Mutating a minibinder against a helical face of a DUF2383 protein

A leucine lies exposed among glutamates, glutamines and lysines on a helical face of the target, a DUF2383 domain-containing protein from Chthoniobacter. An 89-residue minibinder is modelled across this greasy spot and its polar surroundings. All structures here are computed, and effects on binding are inferred from those models rather than measured.

Target sequence: METITDLRSLLNDLIQTCKDGQEGYLTAAENVVDEEAKEFCNQCSLQRAKFAGELQSLAHELGNSNPEYASSVAGALHRGWINLKSAIVNREAHAILRECERGEGCAAETYDKVLQHALPAPIEETVRRHATAIHVAHERARALADAAAPHWV

Starting binder: MEEDEYESGKSRARTVLNFARDYFGNDGLDDDEIEDIVDRFADAGPGSVDEAVETFRDLLADYVDDITEADLNFIETAARILLRALRRR

The predicted pose of the binder on its target:
């Protein structure tokens, strides 16, 4: 079982991951014209906002004896969404969706890594539920990016 | 056509409000309340993200009890989507 300090650090990693995805998907939704892709990105943004709130509630319960504010977690730079701005500037719809896929893949990896730790049952249950949803969203983002890719047909 | 885009925007807004219903629980919003929020948000026509958030919070408060600080991240995200769906000025 992880210490309270380690649990807060792991939850802060996930909170930042969800907030990055929330902003990334919202920005992608603003810049894709395909209605199906836009709806997917909006829904994923809302889902990440919900996930961040759930994780923040869990982290708050751990920090009641030491009310430190959440900060950017040390050593956890999330590399997803890095190329989203460039894809938007270049107006490349498939590149925007490919960045969603990459960002969601990074989120899924982060969640899977956190689940390798010994987590208390209520935290583990929440994190597994999020991970399942993120893996499903990752598959969907890939499908949308593939459909938007130029091909020789 | 502007009418088709308006109906598409309202359809996206309803989808957002259905997600809000799931977020706050089924007792929080019914279909008539969702339509009321969509129509009143569109009529208010907020011009900025801050105005959209304030408008959405106010409209939600008519139907949803006990909105807390933990809900603000969700409310802000939903308001940003509503703002874009329902015609910015």
């Amino acid at each position: 079982m992880e210490t309270i300090t380690d649990l807060r650090s792991l939850l802060n990693d996930l909170i930042q991951t969800c907030k990055d995805g929330q902003e990334g998907y919202l920005t992608a939704a603003e810049n894709v014209v395909d209605e199906e892709a836009k709806e997917f990105c909006n829904q994923c943004s809302l889902q990440r906002a919900k996930f961040a709130g759930e994780l923040q509630s869990l982290a708050h319960e751990l920090g009641n004896s030491n009310p430190e504010y959440a900060s950017s977690v040390a050593g956890a730079l999330h590399r997803g969404w890095i190329n989203l701005k460039s894809a938007i500037v270049n107006r490349e719809a498939h590149a925007i969706l490919r960045e969603c896929e990459r960002g969601e893949g990074c989120a899924a990896e982060t969640y899977d890594k956190v689940l390798q730790h010994a987590l208390p049952a209520p935290i583990e249950e929440t994190v597994r539920r999020h991970a399942t949803a993120i893996h499903v969203a990752h598959e969907r983002a890939r499908a949308l990016a593939d459909a938007a890719a130029p091909h020789w047909v | 056509m502007e009418e088709d885009e308006y109906e598409s925007g309202k359809s996206r807004a309803r989808t957002v409000l259905n997600f809000a219903r799931d977020y706050f629980g089924n007792d929080g919003l019914d279909d008539d309340e969702i339509e009321d929020i969509v129509d009143r948000f569109a009529d208010a026509g907020p011009g900025s993200v801050d105005e959209a958030v304030e408008t959405f919070r106010d409209l939600l408060a008519d139907y949803v009890d006990d909105i807390t600080e933990a809900d603000l991240n969700f409310i802000e995200t939903a308001a940003r989507i509503l703002l874009r769906a329902l015609r910015r000025r």

The leucine is target Leu46, initially covered by Val16 and Phe19 from binder helix 1 and by Phe74, Thr77 and Ile81 from helix 4. Around it, binder Arg12, Arg80 and Arg84 form salt bridges with target Glu35, Glu23 and Glu30, respectively. Each variant is made from the running best and compared with it, and all mutations are in the binder.

1. S11R with L29M is predicted to improve binding. In helix 1, Ser11 has no steady target contact, while Arg11 just grazes target Glu35. Loop position 29 makes no lasting contact with either side chain. Elsewhere, binder Ala70 settles against target Gly53, and binder Thr15 loosens from target Glu39. Added positive charge near a glutamate may help, but these contacts do little to explain the gain. Both mutations are carried forward.

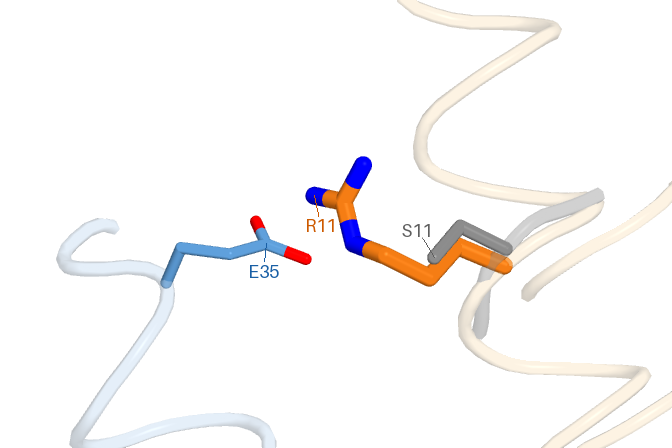
S11R beside target Glu35, with the old side chain in gray, the new one in orange and target residues in blue. These views use one predicted model apiece and draw its polar contacts as dashes; some don't hold up in repeat predictions, and the text doesn't count them.

2. The variant combining F19S and Y23E ranks lower. In helix 1, Phe19 lies against target Leu46 and Gln47, whereas the small serine meets only Gln43. Glu23 keeps the tyrosine's contact with target Lys50 and adds a backbone hydrogen bond, but binder Arg12 loses its salt bridge. Uncovering the leucine and breaking that ion pair could both contribute.

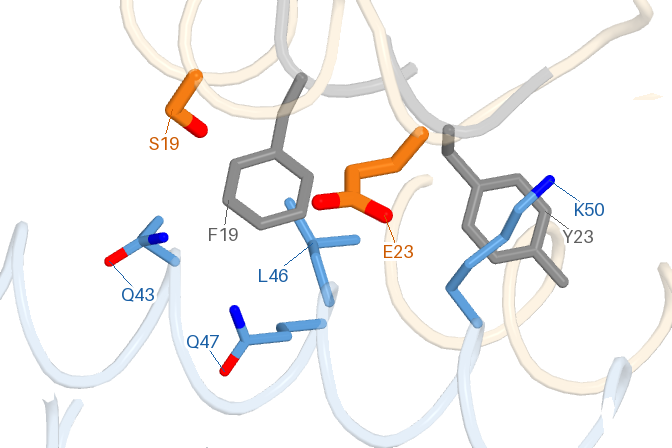
F19S and Y23E near target Gln43, Leu46, Gln47 and Lys50, with the old binder laid onto the new pose.

3. Together, T15F and Y23W are predicted to impair binding. Thr15 only brushes target Glu39 and Gln43, while Phe15 rests on Gln43. Further along helix 1, Trp23 extends the tyrosine's contact with target Lys50 to Gly53 and Glu54. The added contact may be unrewarding because large rings cover polar groups that otherwise favor water.

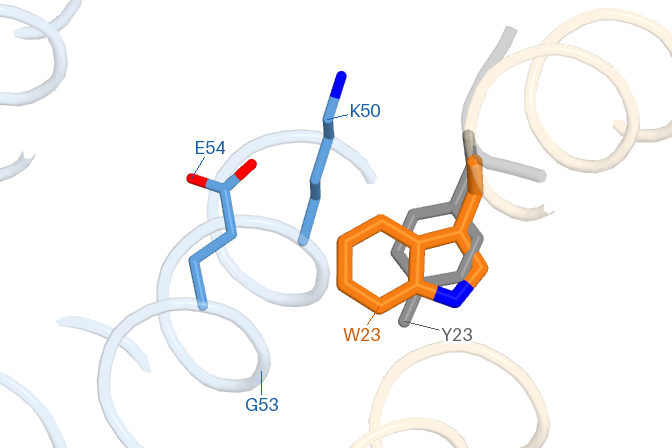
Y23W with target Lys50, Gly53 and Glu54.

4. Pairing R12L with Y23W is predicted to destabilize the complex severely. Arg12 forms a salt bridge with target Glu35 and lies along Lys38 and Glu39, but leucine, shorter and uncharged, contacts only Asn42. Trp23 behaves as in variant 3, so the steeper decline suggests that losing the arginine is costly, although the two variants also differ at position 15.

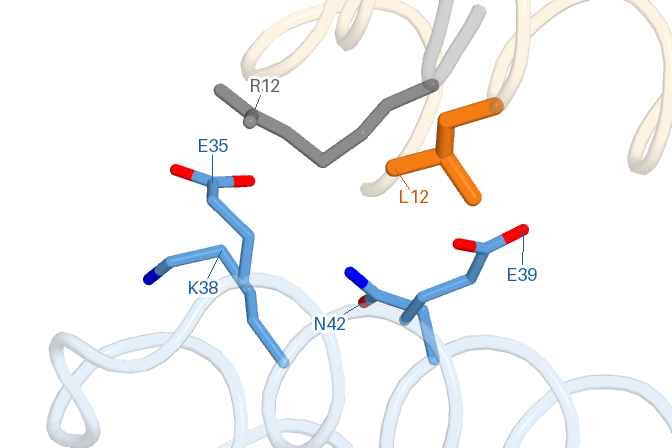
R12L among target Glu35, Lys38, Glu39 and Asn42.

5. With R11Y and R12F, the design ranks far lower. Tyr11 exchanges a glancing contact with target Glu35 for one with Glu39. Phe12 lies against both glutamates but cannot form a salt bridge. Helix 1 gives up two positive charges beside an acidic patch, and aromatic contact appears to be a poor substitute.

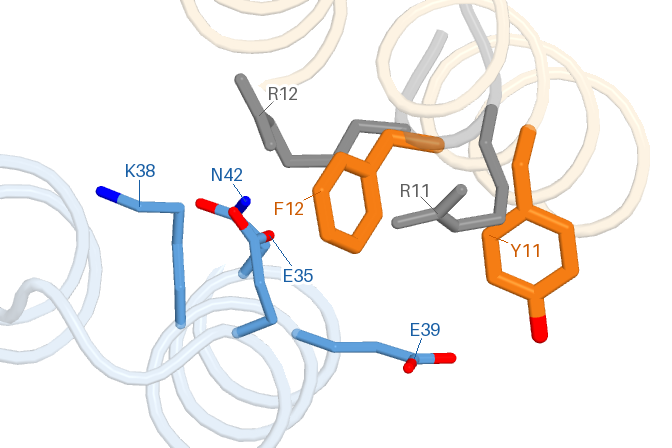
R11Y and R12F near target Glu35, Lys38, Glu39 and Asn42.

6. E2T and S8R leave predicted binding about the same. Position 2, at the start of helix 1, has no steady target contact before or after. Arg8 rests against target Glu35, which Ser8 scarcely reaches, but forms no salt bridge. With binder Arg12 already pairing with this glutamate, another arginine may have little to add. Neither mutation is kept.

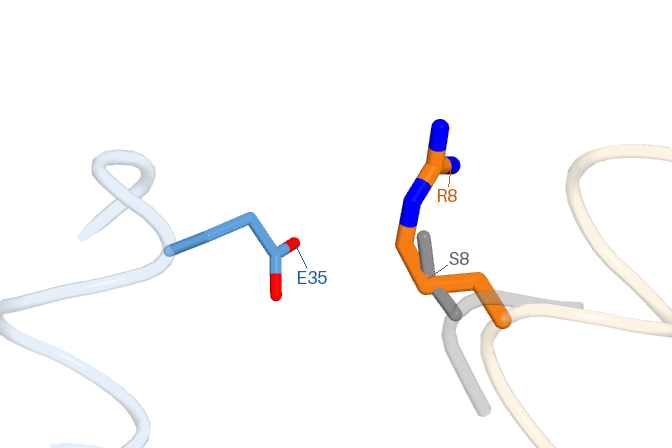
S8R beside target Glu35.

7. Introducing A70K and I81L ranks the design lower. In helix 4, Lys70 trades the alanine's fit against target Gly53 for a hydrogen bond to Ser57. Leu81 touches the same target residues as isoleucine, namely Leu26, Asn42 and Leu46, and binder Arg84 gains a hydrogen bond to the Leu26 backbone. The new bonds may not repay a looser fit at Gly53 or the altered branching at position 81.

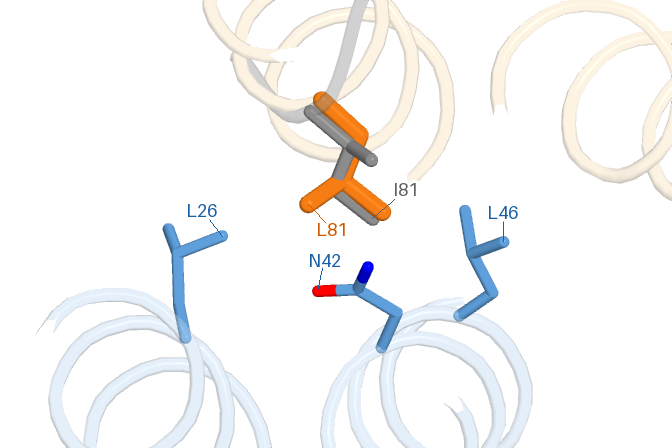
I81L against target Leu26, Asn42 and Leu46.

8. I81H with R84F is predicted to impair binding sharply. His81 retains the isoleucine's neighbors and hydrogen-bonds to target Asn42 and Ser45. Phe84 lies against target Glu30 as the arginine does, without the complementary charge. Binder Val16 gains contact with Leu46, but along helix 4, Ala70, Phe74 and Thr77 lose their packing on target Gly53, Leu46 and Ser45, respectively. The pair seems to unseat the helix, perhaps because a polar ring fits poorly between the target's leucines.

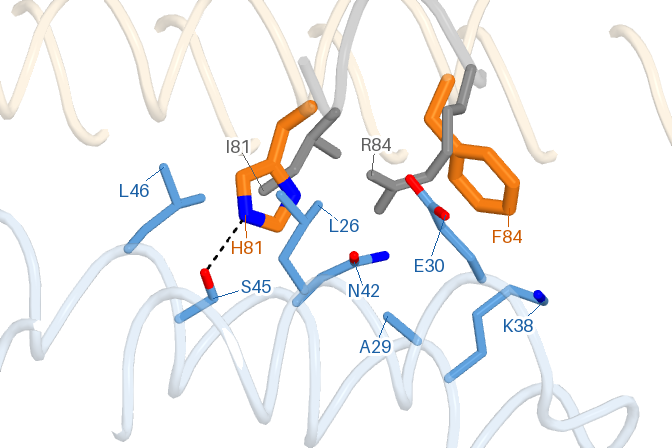
I81H and R84F with target Leu26, Ala29, Glu30, Lys38, Asn42, Ser45 and Leu46.

9. A variant carrying A70Q and I81Y ranks far lower. Its placement on the target is too uncertain for new contacts to be assigned. Both mutations enlarge helix 4 residues that sit directly against the target, Ala70 at Gly53 and Ile81 between Leu26 and Leu46, so crowding is a plausible but unconfirmed cause.

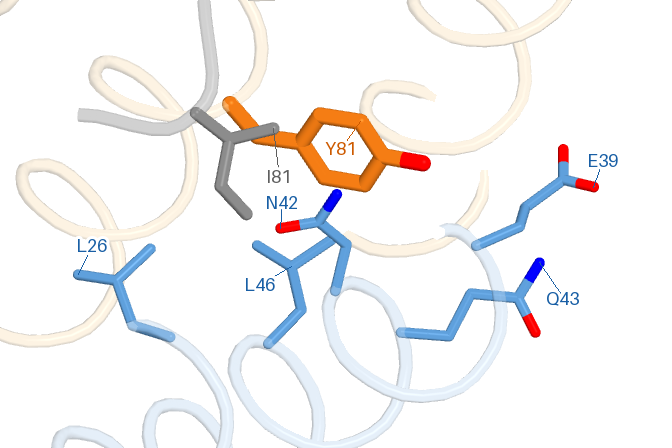
I81Y near target Leu26, Glu39, Asn42, Gln43 and Leu46.

10. R80Y and R84K produce no clear change in rank. Tyr80 gives up the salt bridge to target Glu23, keeps contact with Leu26 and hydrogen-bonds to Glu30. Lys84 forms a salt bridge with Glu30, against which Arg84 merely rests in the running best. The gains and losses at this end of helix 4 may cancel, and the pair is not retained.

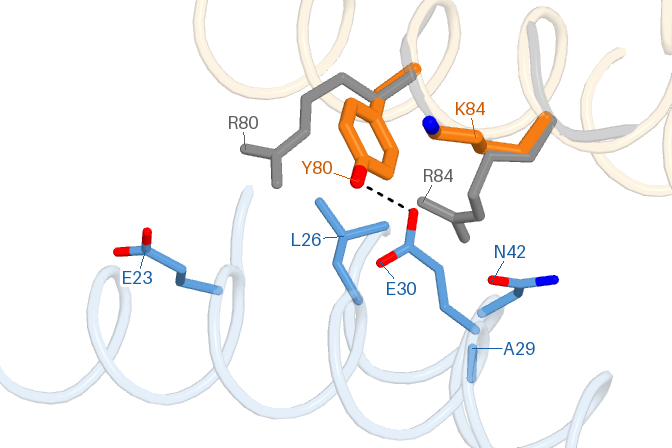
R80Y and R84K with target Glu23, Leu26, Ala29, Glu30 and Asn42.

11. The combination of V16I and N73D is predicted to destabilize the complex. In helix 1, the larger Ile16 firms up a marginal contact with target Leu46. In helix 4, Asp73 replaces the asparagine's packing on target Ala49 with a salt bridge to Lys19. Both changes look favorable, and the contacts leave the decline unexplained, though partly burying a carboxylate could be costly.

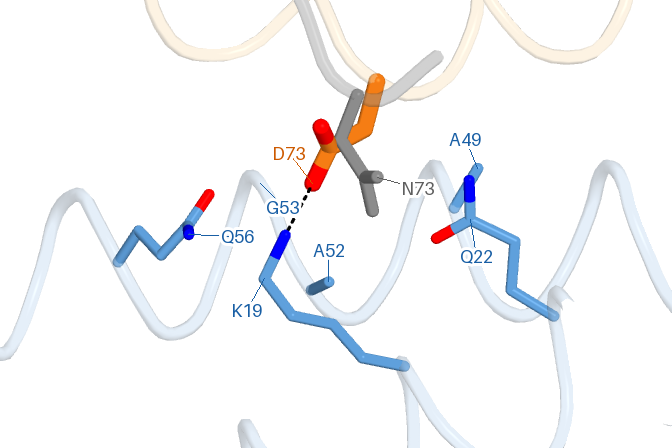
N73D among target Lys19, Gln22, Ala49, Ala52, Gly53 and Gln56.

12. A70V with R84H ranks about level with the running best and is set aside. Val70 stays on target Gly53 while also reaching Gln56 and Ser57. His84 takes over the arginine's contact with target Glu30, and binder Thr15 returns to target Glu39. Helix 4 apparently has room for a modest enlargement at position 70, without evident benefit.

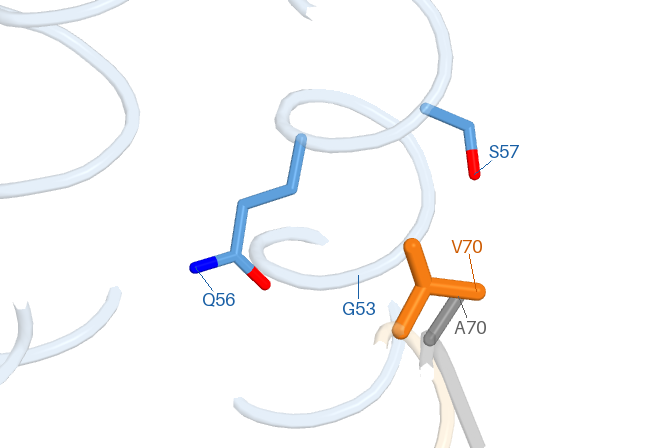
A70V against target Gly53, Gln56 and Ser57.

13. The variant with F19R and D66E ranks higher. Whereas Phe19 lies on target Leu46 and Gln47, Arg19 keeps the Leu46 contact and both rests on and hydrogen-bonds to Gln43. Arginine suits such a boundary, having a hydrocarbon stem for the leucine and a polar tip for the amide. Loop position 66 makes no steady contact either way, so F19R is the likelier cause, although it is not tested alone. Both mutations enter the running best.

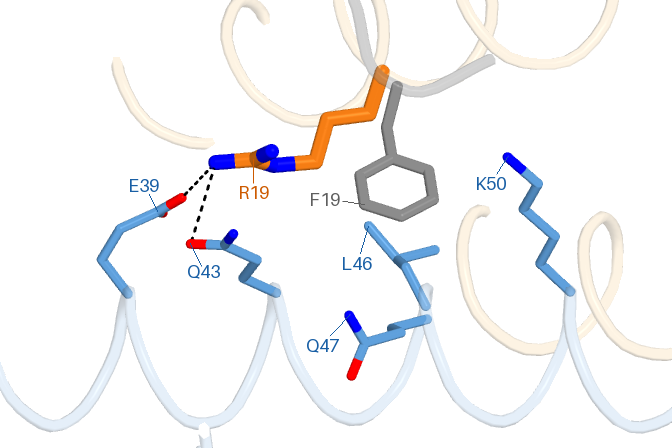
F19R with target Glu39, Gln43, Leu46, Gln47 and Lys50.

14. Predicted binding is essentially unchanged by D4E and A70S. Position 4, early in helix 1, has no stable contact as either acid. Ser70 preserves the alanine's fit on target Gly53 and adds a hydrogen bond to Ser57, while binder Thr77 gains contact with target Leu26. The new bond may simply replace one made with water. The running best stands.

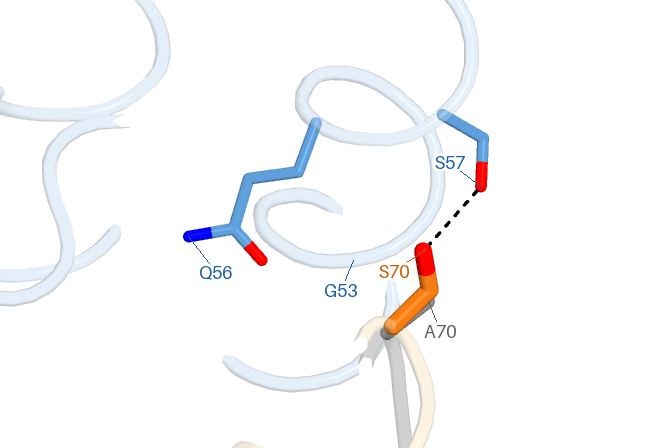
A70S beside target Gly53, Gln56 and Ser57.

15. D62P with A70S likewise holds its rank and is not adopted. Neither aspartate nor proline at position 62, in helix 3, engages the target steadily. Ser70 again sits on target Gly53, this time without the hydrogen bond. Small size therefore seems more relevant here than the hydroxyl group.

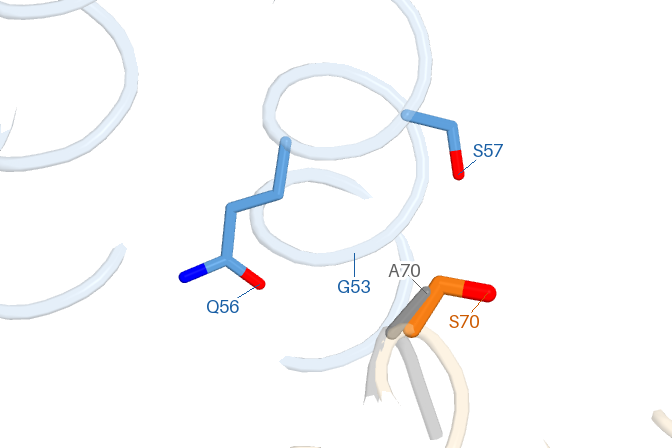
A70S with target Gly53, Gln56 and Ser57.

16. A70L and R80F together are predicted to impair binding greatly. Leu70 leaves target Gly53 for Gln56 and Ser57. Phe80 touches target Leu26 and Glu30, but has neither the arginine's salt bridge to Glu23 nor the hydrogen bond that tyrosine offers. The disturbance reaches helix 1, where binder Tyr23 gains contact with target Gln47 and a backbone hydrogen bond to Lys50, but Arg12 loses target Glu35 and Lys38, and Arg19 loses Leu46. The whole binder may have shifted.

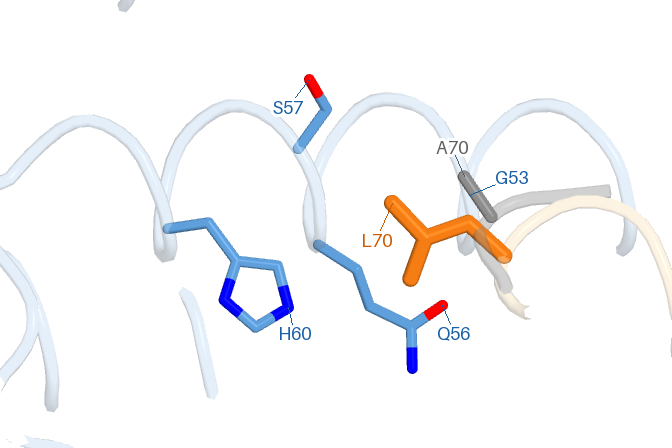
A70L near target Gly53, Gln56, Ser57 and His60.

17. Combining R12M and R19L ranks far lower. Met12 contacts target Lys38 and Asn42 but forfeits the salt bridge to Glu35. Leu19 still covers target Gln43 and Leu46, without the hydrogen bond. Both side chains imitate the stem of arginine, which suggests that helix 1 depends on at least one of the lost charged tips.

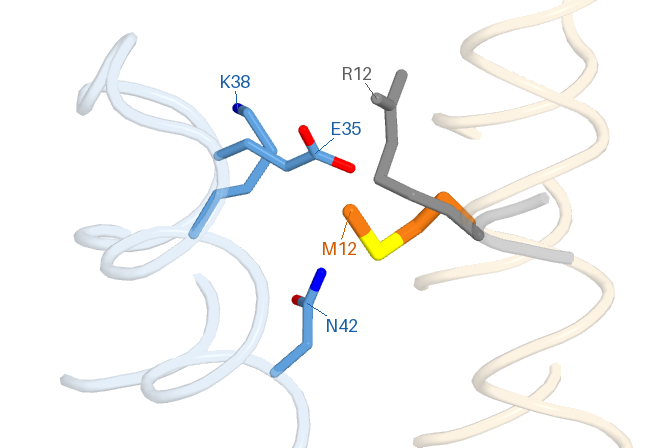
R12M with target Glu35, Lys38 and Asn42.

The best design overall is variant 13, carrying S11R, F19R, L29M and D66E. It ranks far higher than the starting binder, and its interface is predicted with confidence.

Final binder: MEEDEYESGKRRARTVLNRARDYFGNDGMDDDEIEDIVDRFADAGPGSVDEAVETFRDLLADYVDEITEADLNFIETAARILLRALRRR

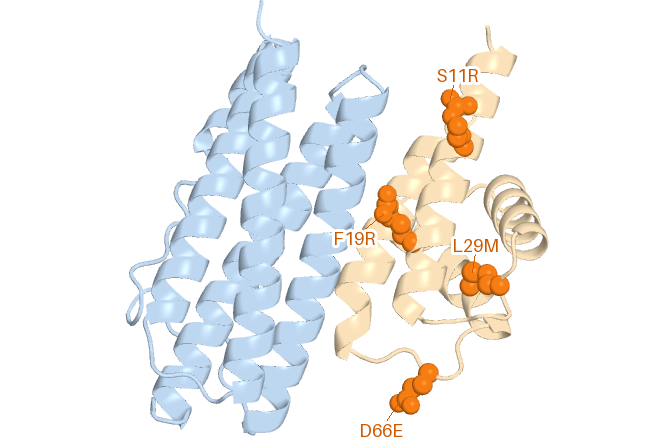
The final complex, with the target in pale blue, the binder in pale orange and side chains that differ from the start as orange spheres.

The predictions favor a compact hydrophobic center with polar edges, though paired mutations leave individual contributions uncertain. At the center, binder Phe74, Thr77 and Ile81 cover target Leu46, with Thr77 also hydrogen-bonding to Gln22. Isoleucine is preferred at position 81, where every replacement belongs to a lower-ranked variant. Opposite target Gly53, position 70 suits a small residue such as alanine, serine or valine.

On helix 1, the models favor Arg12 for target Glu35, Arg19 for Gln43 and Leu46, and Tyr23 against Lys50. Every variant that loses the Arg12 salt bridge ranks lower. On helix 4, neutral Asn73 meets target Ala49 and Gln56, while positions 80 and 84 allow some choice among side chains able to pair with or hydrogen-bond to Glu23 and Glu30.

The predictions argue against nonpolar replacements for these arginines, long side chains at position 70 and rings at position 81. Extra contacts alone are no guide, since an added hydrogen bond or salt bridge often accompanies an unchanged or lower rank.